# A Minibinder for the Ascorbate-Specific PTS System EIIA Component of *Lacticaseibacillus zeae*

The target is the ascorbate-specific PTS system EIIA component from *Lacticaseibacillus zeae*, possibly one domain of it.

Target sequence: MLGELVTPEMVQLTDRKMNWKEAIRFAAQPLKNFGFIESRYIDAMIEEVEQYGAFIHIGKGIAMPHARPEDGALKVGISILKVANPVLLLGQKEHAVTFFICLSAIDDTTHLKVLAELATFLSDEPSLNRLLAAKSKDEIISLLSRGGD

Starting minibinder, 65 residues: MRRRRKLFMLLIVRFAKGTTLEERIEAIRDYVRRRYGKNFKEIDVKLAYSKGDFELYIVELVPRQ

Predicted complex (target, then binder):
Amino acid sequence: MLGELVTPEMVQLTDRKMNWKEAIRFAAQPLKNFGFIESRYIDAMIEEVEQYGAFIHIGKGIAMPHARPEDGALKVGISILKVANPVLLLGQKEHAVTFFICLSAIDDTTHLKVLAELATFLSDEPSLNRLLAAKSKDEIISLLSRGGD
Amino acid sequence: MRRRRKLFMLLIVRFAKGTTLEERIEAIRDYVRRRYGKNFKEIDVKLAYSKGDFELYIVELVPRQ
Repeated sequence: MLGELVTPEMVQLTDRKMNWKEAIRFAAQPLKNFGFIESRYIDAMIEEVEQYGAFIHIGKGIAMPHARPEDGALKVGISILKVANPVLLLGQKEHAVTFFICLSAIDDTTHLKVLAELATFLSDEPSLNRLLAAKSKDEIISLLSRGGD
Repeated sequence: MRRRRKLFMLLIVRFAKGTTLEERIEAIRDYVRRRYGKNFKEIDVKLAYSKGDFELYIVELVPRQ
């Protein structure tokens, strides 16, 4: 499932310096462009961080932006952004992020299935370290597709 | 009818030897409750994966409406 969701158009790398709102919008843009989410879903992701804090920071410099399905998720999808310049969620140093994994899912069951696959991949330390060190979209796709093999 | 949709946290932790799973789950729930509890009426913690001394937890969060 994970490897099927990560396509070349969903993966971006940039050296642009961005604040955390800009980074979330940038990371989610492929999902919007290809009809997986409405623009209000991106707004909801940002509003949830403002309201609830940096709960999307899952550790190791990885953030997992998502919103509720009713906030505009149309299809199950993943988009990925790796930034060369760390982004501080809410401007907070303890929430420095270099890797964004945006999730859209049409219901809670699908969310849990995608989360379980991510959990399995991220729990393998060599795989995680290779992902964090990746320098090209092809490398990112290859790593995540092998987990979905 | 869409009032009970959930948000999720994913937490990777290294556990201290000599604790039970129930103790670790309660510790994570307490941490989440202290930091985020004003905004969520339900906080549910589940162990999703364990390998070596690393554990990965999924935390399901139901926002207040």

Every structure and every effect on binding described here comes from a structure prediction model, and none has been measured in a laboratory.

## Along the binder's first strand

The first variant carries the mutation Phe8Lys, in the binder's first strand. The starting design has no placement on the target that the model trusts, so what Phe8 touches cannot be said. The variant is predicted to bind more weakly, and the starting design remains the running best. Lys8 has no reliable placement either, so contacts offer no explanation.

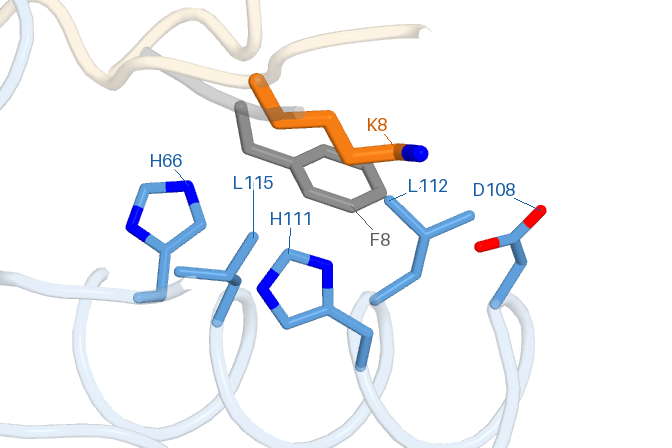
Close-up of Phe8Lys with the target's His66, Asp108, His111, Leu112 and Leu115; here and in later close-ups the old side chain is gray, the new one orange and the target's residues blue. In every panel, a dashed line is a polar contact in that particular model; the text counts only contacts that most of the models share.

Next to it in the strand is Leu7, and the next variant makes it Leu7Ser. The old residue's contacts are again unknown. Predicted affinity falls, and the mutation is dropped. The modelled complex remains unsettled, so any reason is tentative: serine is smaller and more polar than leucine, and may give up greasy surface that is useful here.

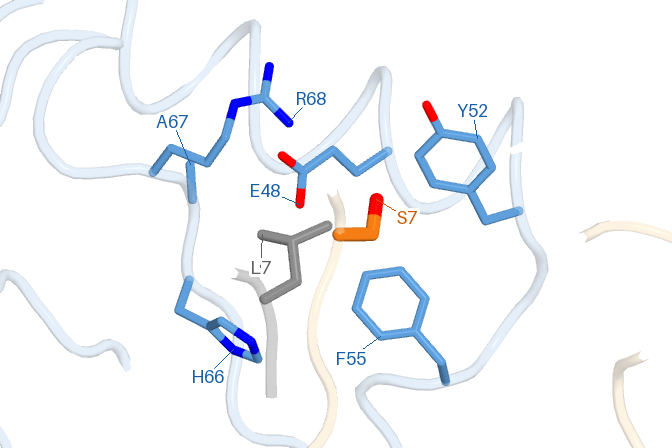
Close-up of Leu7Ser with the target's Glu48, Tyr52, Phe55, His66, Ala67 and Arg68.

Met9Glu changes the residue on the other side of Phe8, once more from a starting design without a dependable pose. The variant is inferior by the score, and the running best does not change. No trustworthy contacts appear for Glu9. The swap replaces a flexible, greasy side chain with a negatively charged one, which perhaps suits a nonpolar neighborhood poorly.

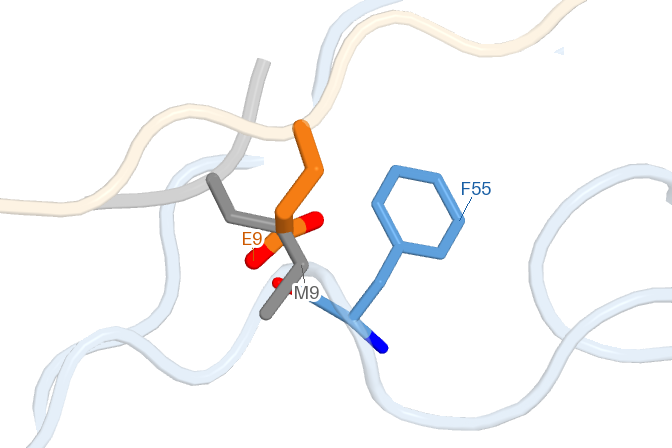
Close-up of Met9Glu with the target's Phe55.

Farther along the same strand, the mutation Ile12Phe exchanges a branched aliphatic side chain for an aromatic ring. Ile12 has no contacts that can be trusted. This variant is predicted to bind more tightly and becomes the running best, so Phe12 is carried forward. The model now places the binder with confidence, and Phe12 lies against the target's Ile58, Met64, Ala119 and Leu122. A large aromatic side chain probably covers this greasy patch well.

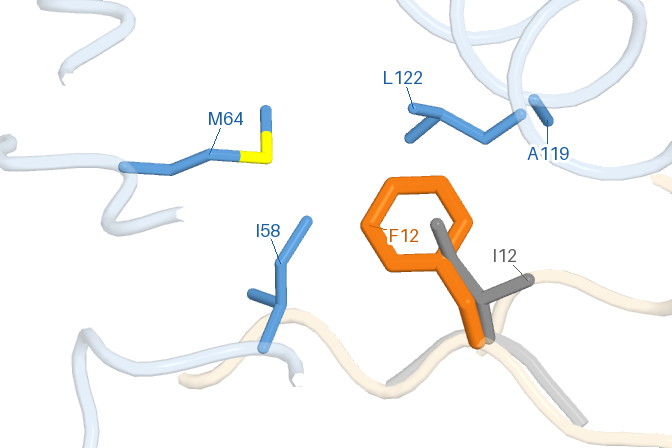
Close-up of Ile12Phe, the old binder laid onto the new pose, with the target's Ile58, Met64, Ala119 and Leu122.

Phe12Asn tests a polar side chain on that same patch of Ile58, Met64, Ala119 and Leu122. The mutation is predicted to weaken binding, and Phe12 stays. Asn12 only grazes the target's Ile58, and the whole binder shifts. Binder residues Arg5, Lys6 and Leu7 find new neighbors in the target's Glu70, Asp108 and Ala67, respectively. Meanwhile Phe8 leaves Arg68, Leu10 leaves His66, and the Arg14 side chain loses its hydrogen bond to the backbone of Ser123. The likely reason is that a small polar amide is a poor match for a nonpolar patch.

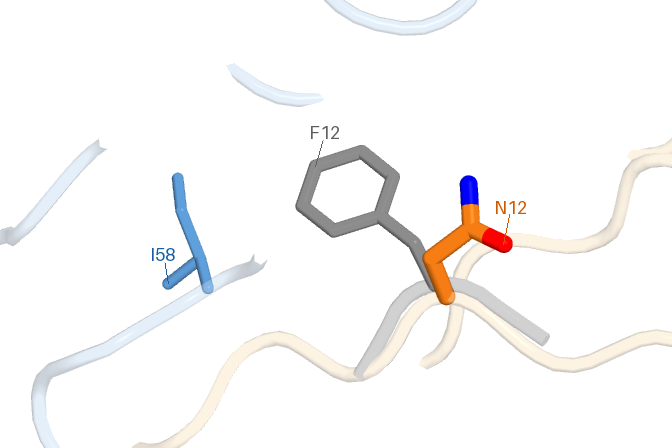
Close-up of Phe12Asn, the old binder laid onto the new pose, with the target's Ile58.

Phe12Leu keeps the position greasy but removes the ring that covers Ile58, Met64, Ala119 and Leu122. The predicted effect is negative, and the running best is unchanged. With Leu12 the model no longer commits to a placement. Greasiness alone appears not to be enough; leucine is smaller than phenylalanine and may fill the patch less completely.

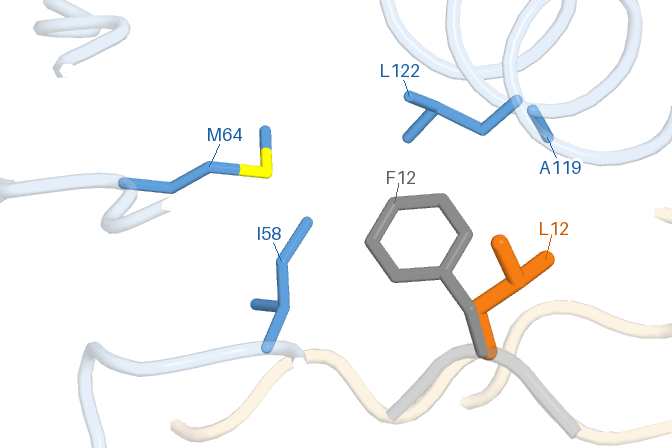
Close-up of Phe12Leu, the variant laid onto the earlier design's pose, with the target's Ile58, Met64, Ala119 and Leu122.

Position 8 now has a visible role. The backbone of Phe8 hydrogen-bonds to the target's His66, while its ring rests on Arg68. The mutation Phe8Trp puts a larger aromatic there. Predicted affinity is essentially unchanged, and the variant is not carried forward. Trp8 keeps the backbone bond and the contact with Arg68, and also reaches Pro69 and His111. The added aromatic surface seems to bring no net benefit.

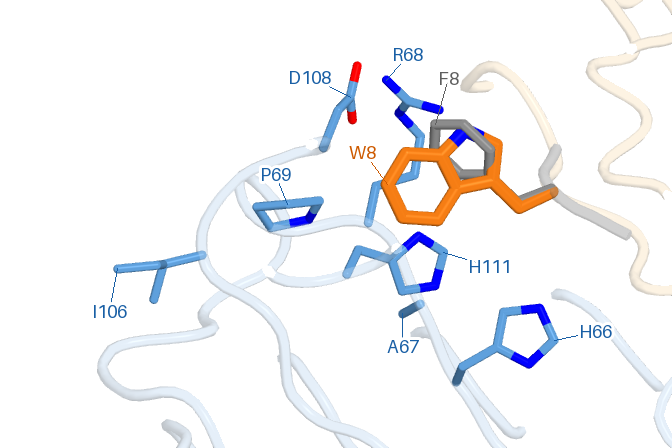
Close-up of Phe8Trp with the target's His66, Ala67, Arg68, Pro69, Ile106, Asp108 and His111.

## The end of the third strand, and position 8

Pro63, in the binder's third strand, makes only slight contact with the target's Tyr52. The mutation Pro63Ala trims it to a methyl group. This variant is predicted to bind more weakly, and Pro63 is retained. The confident placement disappears with Ala63. So light a contact does not explain the loss, and the model gives no clearer cause.

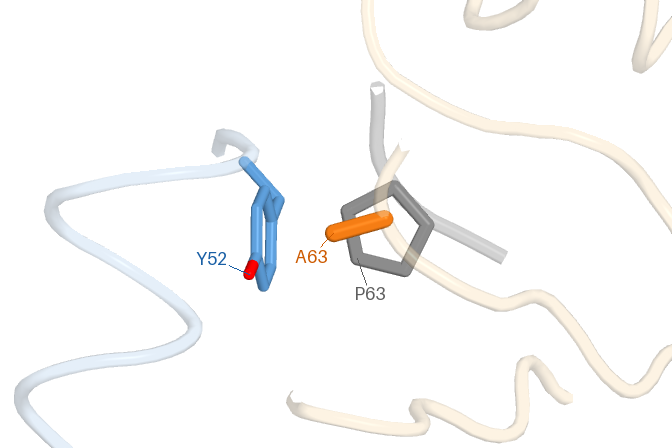
Close-up of Pro63Ala with the target's Tyr52.

Back in the first strand, Phe8Glu replaces the ring that lies on the target's Arg68 with an acidic side chain. The starting point still includes the backbone hydrogen bond from position 8 to His66. The variant is superior by the score and becomes the running best, now with Glu8 and Phe12. The Glu8 side chain hydrogen-bonds to the target's His66 and His111. An acid plausibly suits these polar, potentially positively charged histidines better than a greasy ring does.

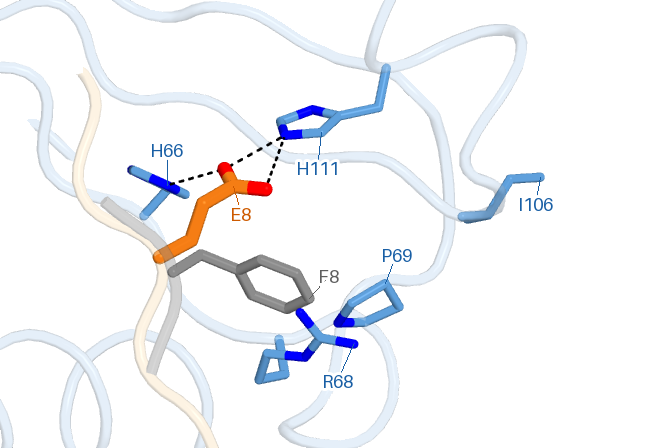
Close-up of Phe8Glu with the target's His66, Arg68, Pro69, Ile106 and His111.

## The leading loop and the middle of strand three

Arg4 sits in the loop ahead of the first strand, where it brushes the target's Gln51 and Tyr52. Arg4Lys preserves its positive charge in a different side chain. The score hardly moves, and the running best stays as it was. Lys4 has no lasting contact with the target. Since Arg4 contributed so little contact, there was probably little to lose.

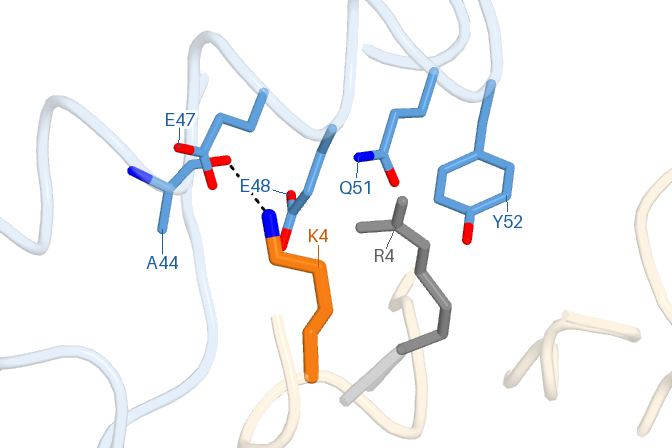
Close-up of Arg4Lys with the target's Ala44, Glu47, Glu48, Gln51 and Tyr52.

In the third strand, Leu56 lies against the target's Leu115. The mutation Leu56Trp installs a much larger aromatic side chain. Predicted affinity falls sharply, and Leu56 is kept. The model loses its confident placement altogether. Tryptophan may simply be too big for the space that leucine occupies.

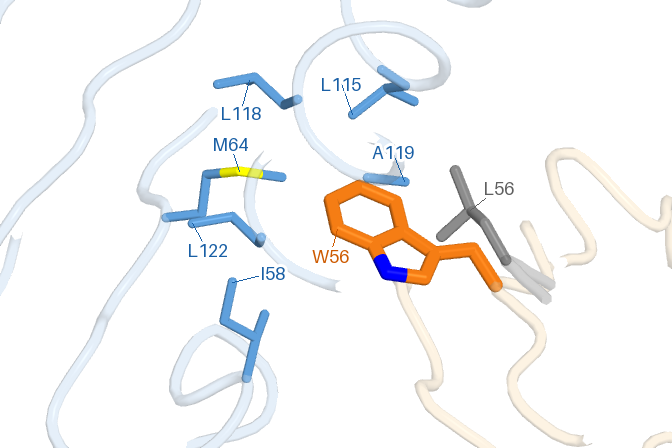
Close-up of Leu56Trp with the target's Ile58, Met64, Leu115, Leu118, Ala119 and Leu122.

## Leu7, Phe12 and Leu10 on the first strand

In the running best, Leu7 touches the target's Glu48, Tyr52 and Phe55. Leu7Val makes this side chain smaller while keeping it nonpolar. The variant is predicted to bind more tightly, and Val7 joins Glu8 and Phe12 in the running best. Val7 keeps its contact with Tyr52 and Phe55 but no longer touches Glu48. One possible reason is that the shorter side chain stays with the aromatic residues and avoids placing greasy surface against a charged one.

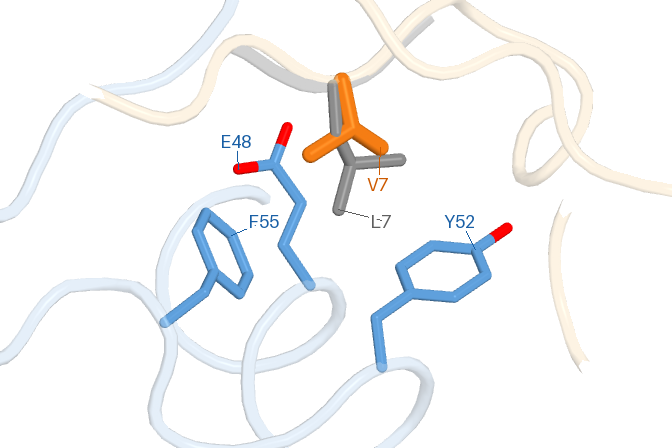
Close-up of Leu7Val with the target's Glu48, Tyr52 and Phe55.

Phe12Thr returns to the patch formed by the target's Ile58, Met64, Ala119 and Leu122, this time with a small side chain bearing a hydroxyl. The mutation is predicted to weaken binding by a wide margin, and Phe12 remains. Thr12's side chain hydrogen-bonds to the backbone of the target's Ile58, but its contacts with the patch are gone. Nearby, the binder's Leu56 moves from Leu115 to Ala119. A single hydrogen bond apparently does not repay the loss of so much nonpolar surface.

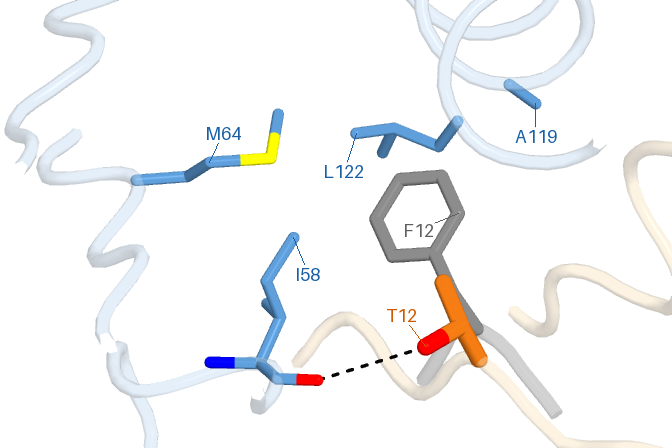
Close-up of Phe12Thr with the target's Ile58, Met64, Ala119 and Leu122.

Leu10 touches the target's His66 and Leu115, and Leu10Phe enlarges it into an aromatic. The variant is inferior by the score, so Leu10 stays. Phe10 keeps the old contacts and adds Met64. At the same time, Glu8 gives up its side-chain hydrogen bond to His66 and makes one through its backbone instead. The larger ring may disturb this neighboring polar contact, which would offset the extra greasy one.

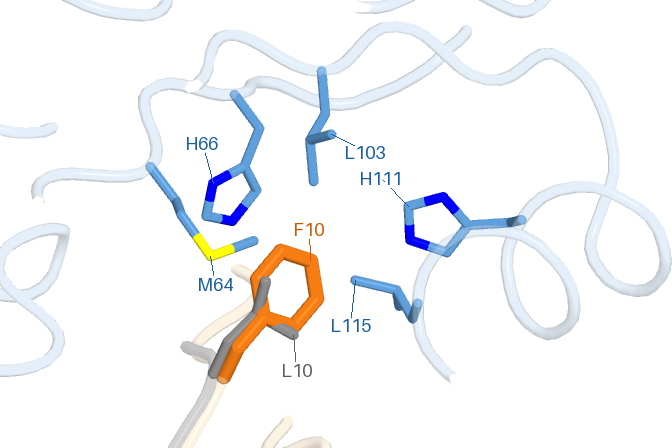
Close-up of Leu10Phe with the target's Met64, His66, Leu103, His111 and Leu115.

## The charged loop and the helix

Arg5, in the leading loop, lies along the target's Glu70 and forms salt bridges with Glu70 and Asp71. Arg5Lys keeps the charge but changes the group that carries it. The predicted effect is close to neutral, and Arg5 is retained. Lys5 rests on Arg68 and Asp71 and keeps a salt bridge with Asp71. A positive charge facing these acids is probably what matters most, whichever residue supplies it.

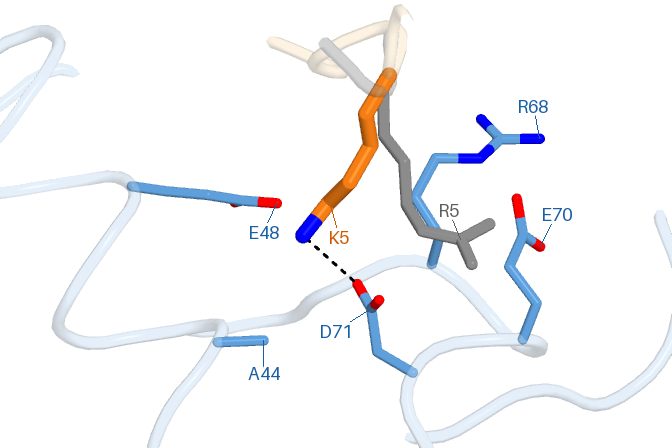
Close-up of Arg5Lys with the target's Ala44, Glu48, Arg68, Glu70 and Asp71.

Asn39 lies in the binder's first helix, against the target's Tyr52. The mutation Asn39Tyr replaces its small amide with an aromatic ring. Predicted affinity rises, and Tyr39 is added to the running best. Tyr39 meets the same target residue, and elsewhere the binder's Glu60 gains a salt bridge with the target's Arg68. A larger aromatic surface against Tyr52 is a plausible reason, though the model does not separate it from the new salt bridge.

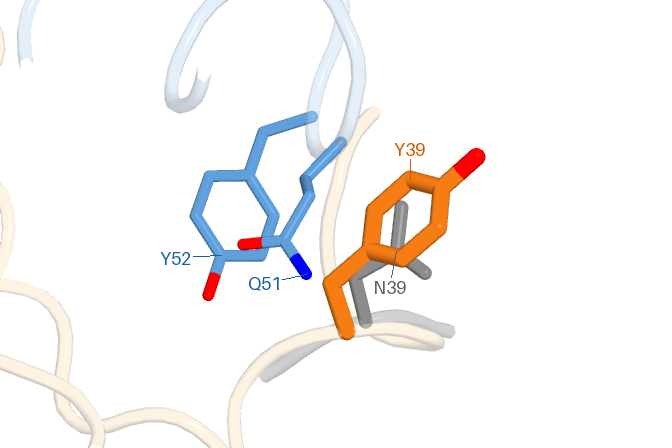
Close-up of Asn39Tyr with the target's Gln51 and Tyr52.

## Strand three, the loop and strand two

Leu56Phe tries a smaller aromatic than tryptophan at the third-strand position that faces the target's Leu115. The variant is predicted to bind far more weakly, and Leu56 stays. Phe56 keeps Leu115 and adds Ala119, while the binder's Arg5 loses its contact with Arg68. The direct contacts do not account for so large a drop, though the ring's extra bulk may be unwelcome here.

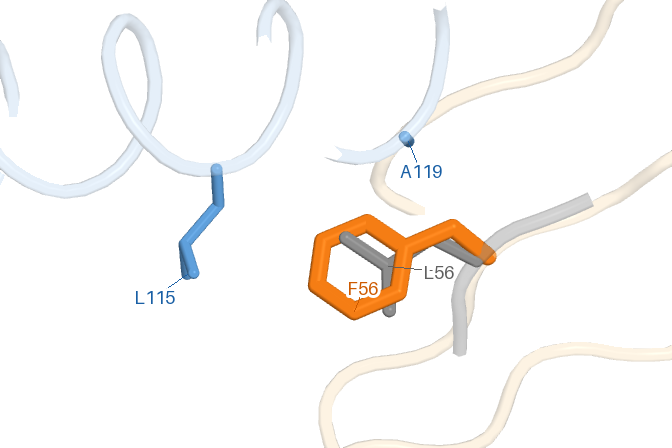
Close-up of Leu56Phe with the target's Leu115 and Ala119.

Arg4Gly removes the loop side chain that lightly meets the target's Gln51 and Tyr52. The result is on a par with the running best, which is left as it is. Gly4 makes no steady contact with the target. Losing both the side chain and its charge costs little in the model, presumably because neither was doing much.

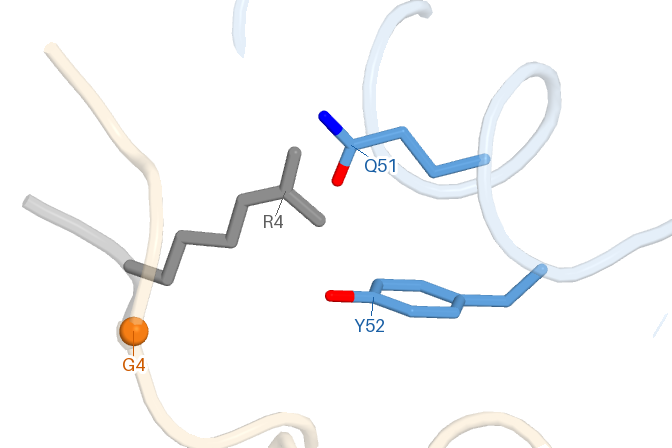
Close-up of Arg4Gly with the target's Gln51 and Tyr52.

Tyr49, in the binder's second strand, lies on the target's Ala116, Ala119 and Thr120 and hydrogen-bonds to Thr120. The mutation Tyr49Arg replaces the ring with a long, positively charged side chain. Predicted affinity drops steeply, and Tyr49 is kept. No dependable placement survives. A charged group is probably a poor substitute for an aromatic one against this largely nonpolar surface.

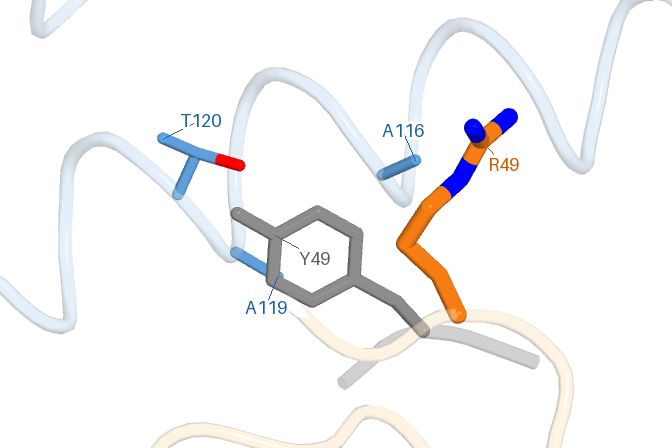
Close-up of Tyr49Arg with the target's Ala116, Ala119 and Thr120.

The overall best design is therefore the one that combines Leu7Val, Phe8Glu, Ile12Phe and Asn39Tyr. It is predicted to bind far more tightly than the starting design, with a confidently modelled interface.

Final design: MRRRRKVEMLLFVRFAKGTTLEERIEAIRDYVRRRYGKYFKEIDVKLAYSKGDFELYIVELVPRQ

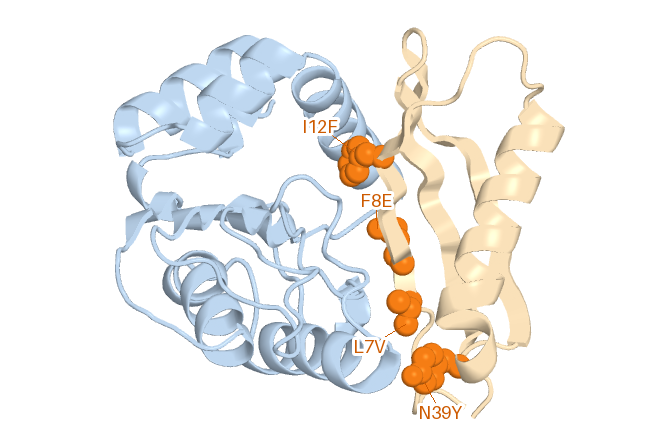
The whole final complex, with the target in pale blue, the binder in pale orange and the side chains that differ from the start as orange spheres.

## What this target wants from a binder

The predictions favor a large aromatic at binder position 12, against the target's Ile58, Met64, Ala119 and Leu122. Phenylalanine outscores isoleucine, leucine, asparagine and threonine there, so neither a smaller greasy residue nor a lone hydrogen bond is an adequate replacement. Tyr49 covers the neighboring Ala116, Ala119 and Thr120, where arginine is strongly disfavored.

Beside the target's Tyr52 and Phe55, position 7 favors a compact nonpolar residue: valine improves on leucine, while serine scored worse in the original, unsettled design. Tyrosine at position 39 adds aromatic surface against Tyr52, although its gain arrives together with the Glu60 salt bridge to Arg68.

Position 8 favors an acid that can hydrogen-bond to His66 and His111. A larger aromatic there changes little. Positions 10 and 56, which meet Leu115, favor leucine; larger aromatics lower the score even when they add contacts, most severely at position 56.

In the leading loop, a positive charge at position 5 suits the target's Glu70 and Asp71, and arginine and lysine score alike; no uncharged residue was tried. Position 4 tolerates change and is a poor place to look for gains. Pro63 is best left alone, though its slight contact with Tyr52 does not show why.

Overall, the predictions favor matching each side chain to its surroundings: aromatic on the broad greasy patch, compact where space seems limited, and charged only where the target offers a suitable partner. They caution against judging a mutation by added contacts alone.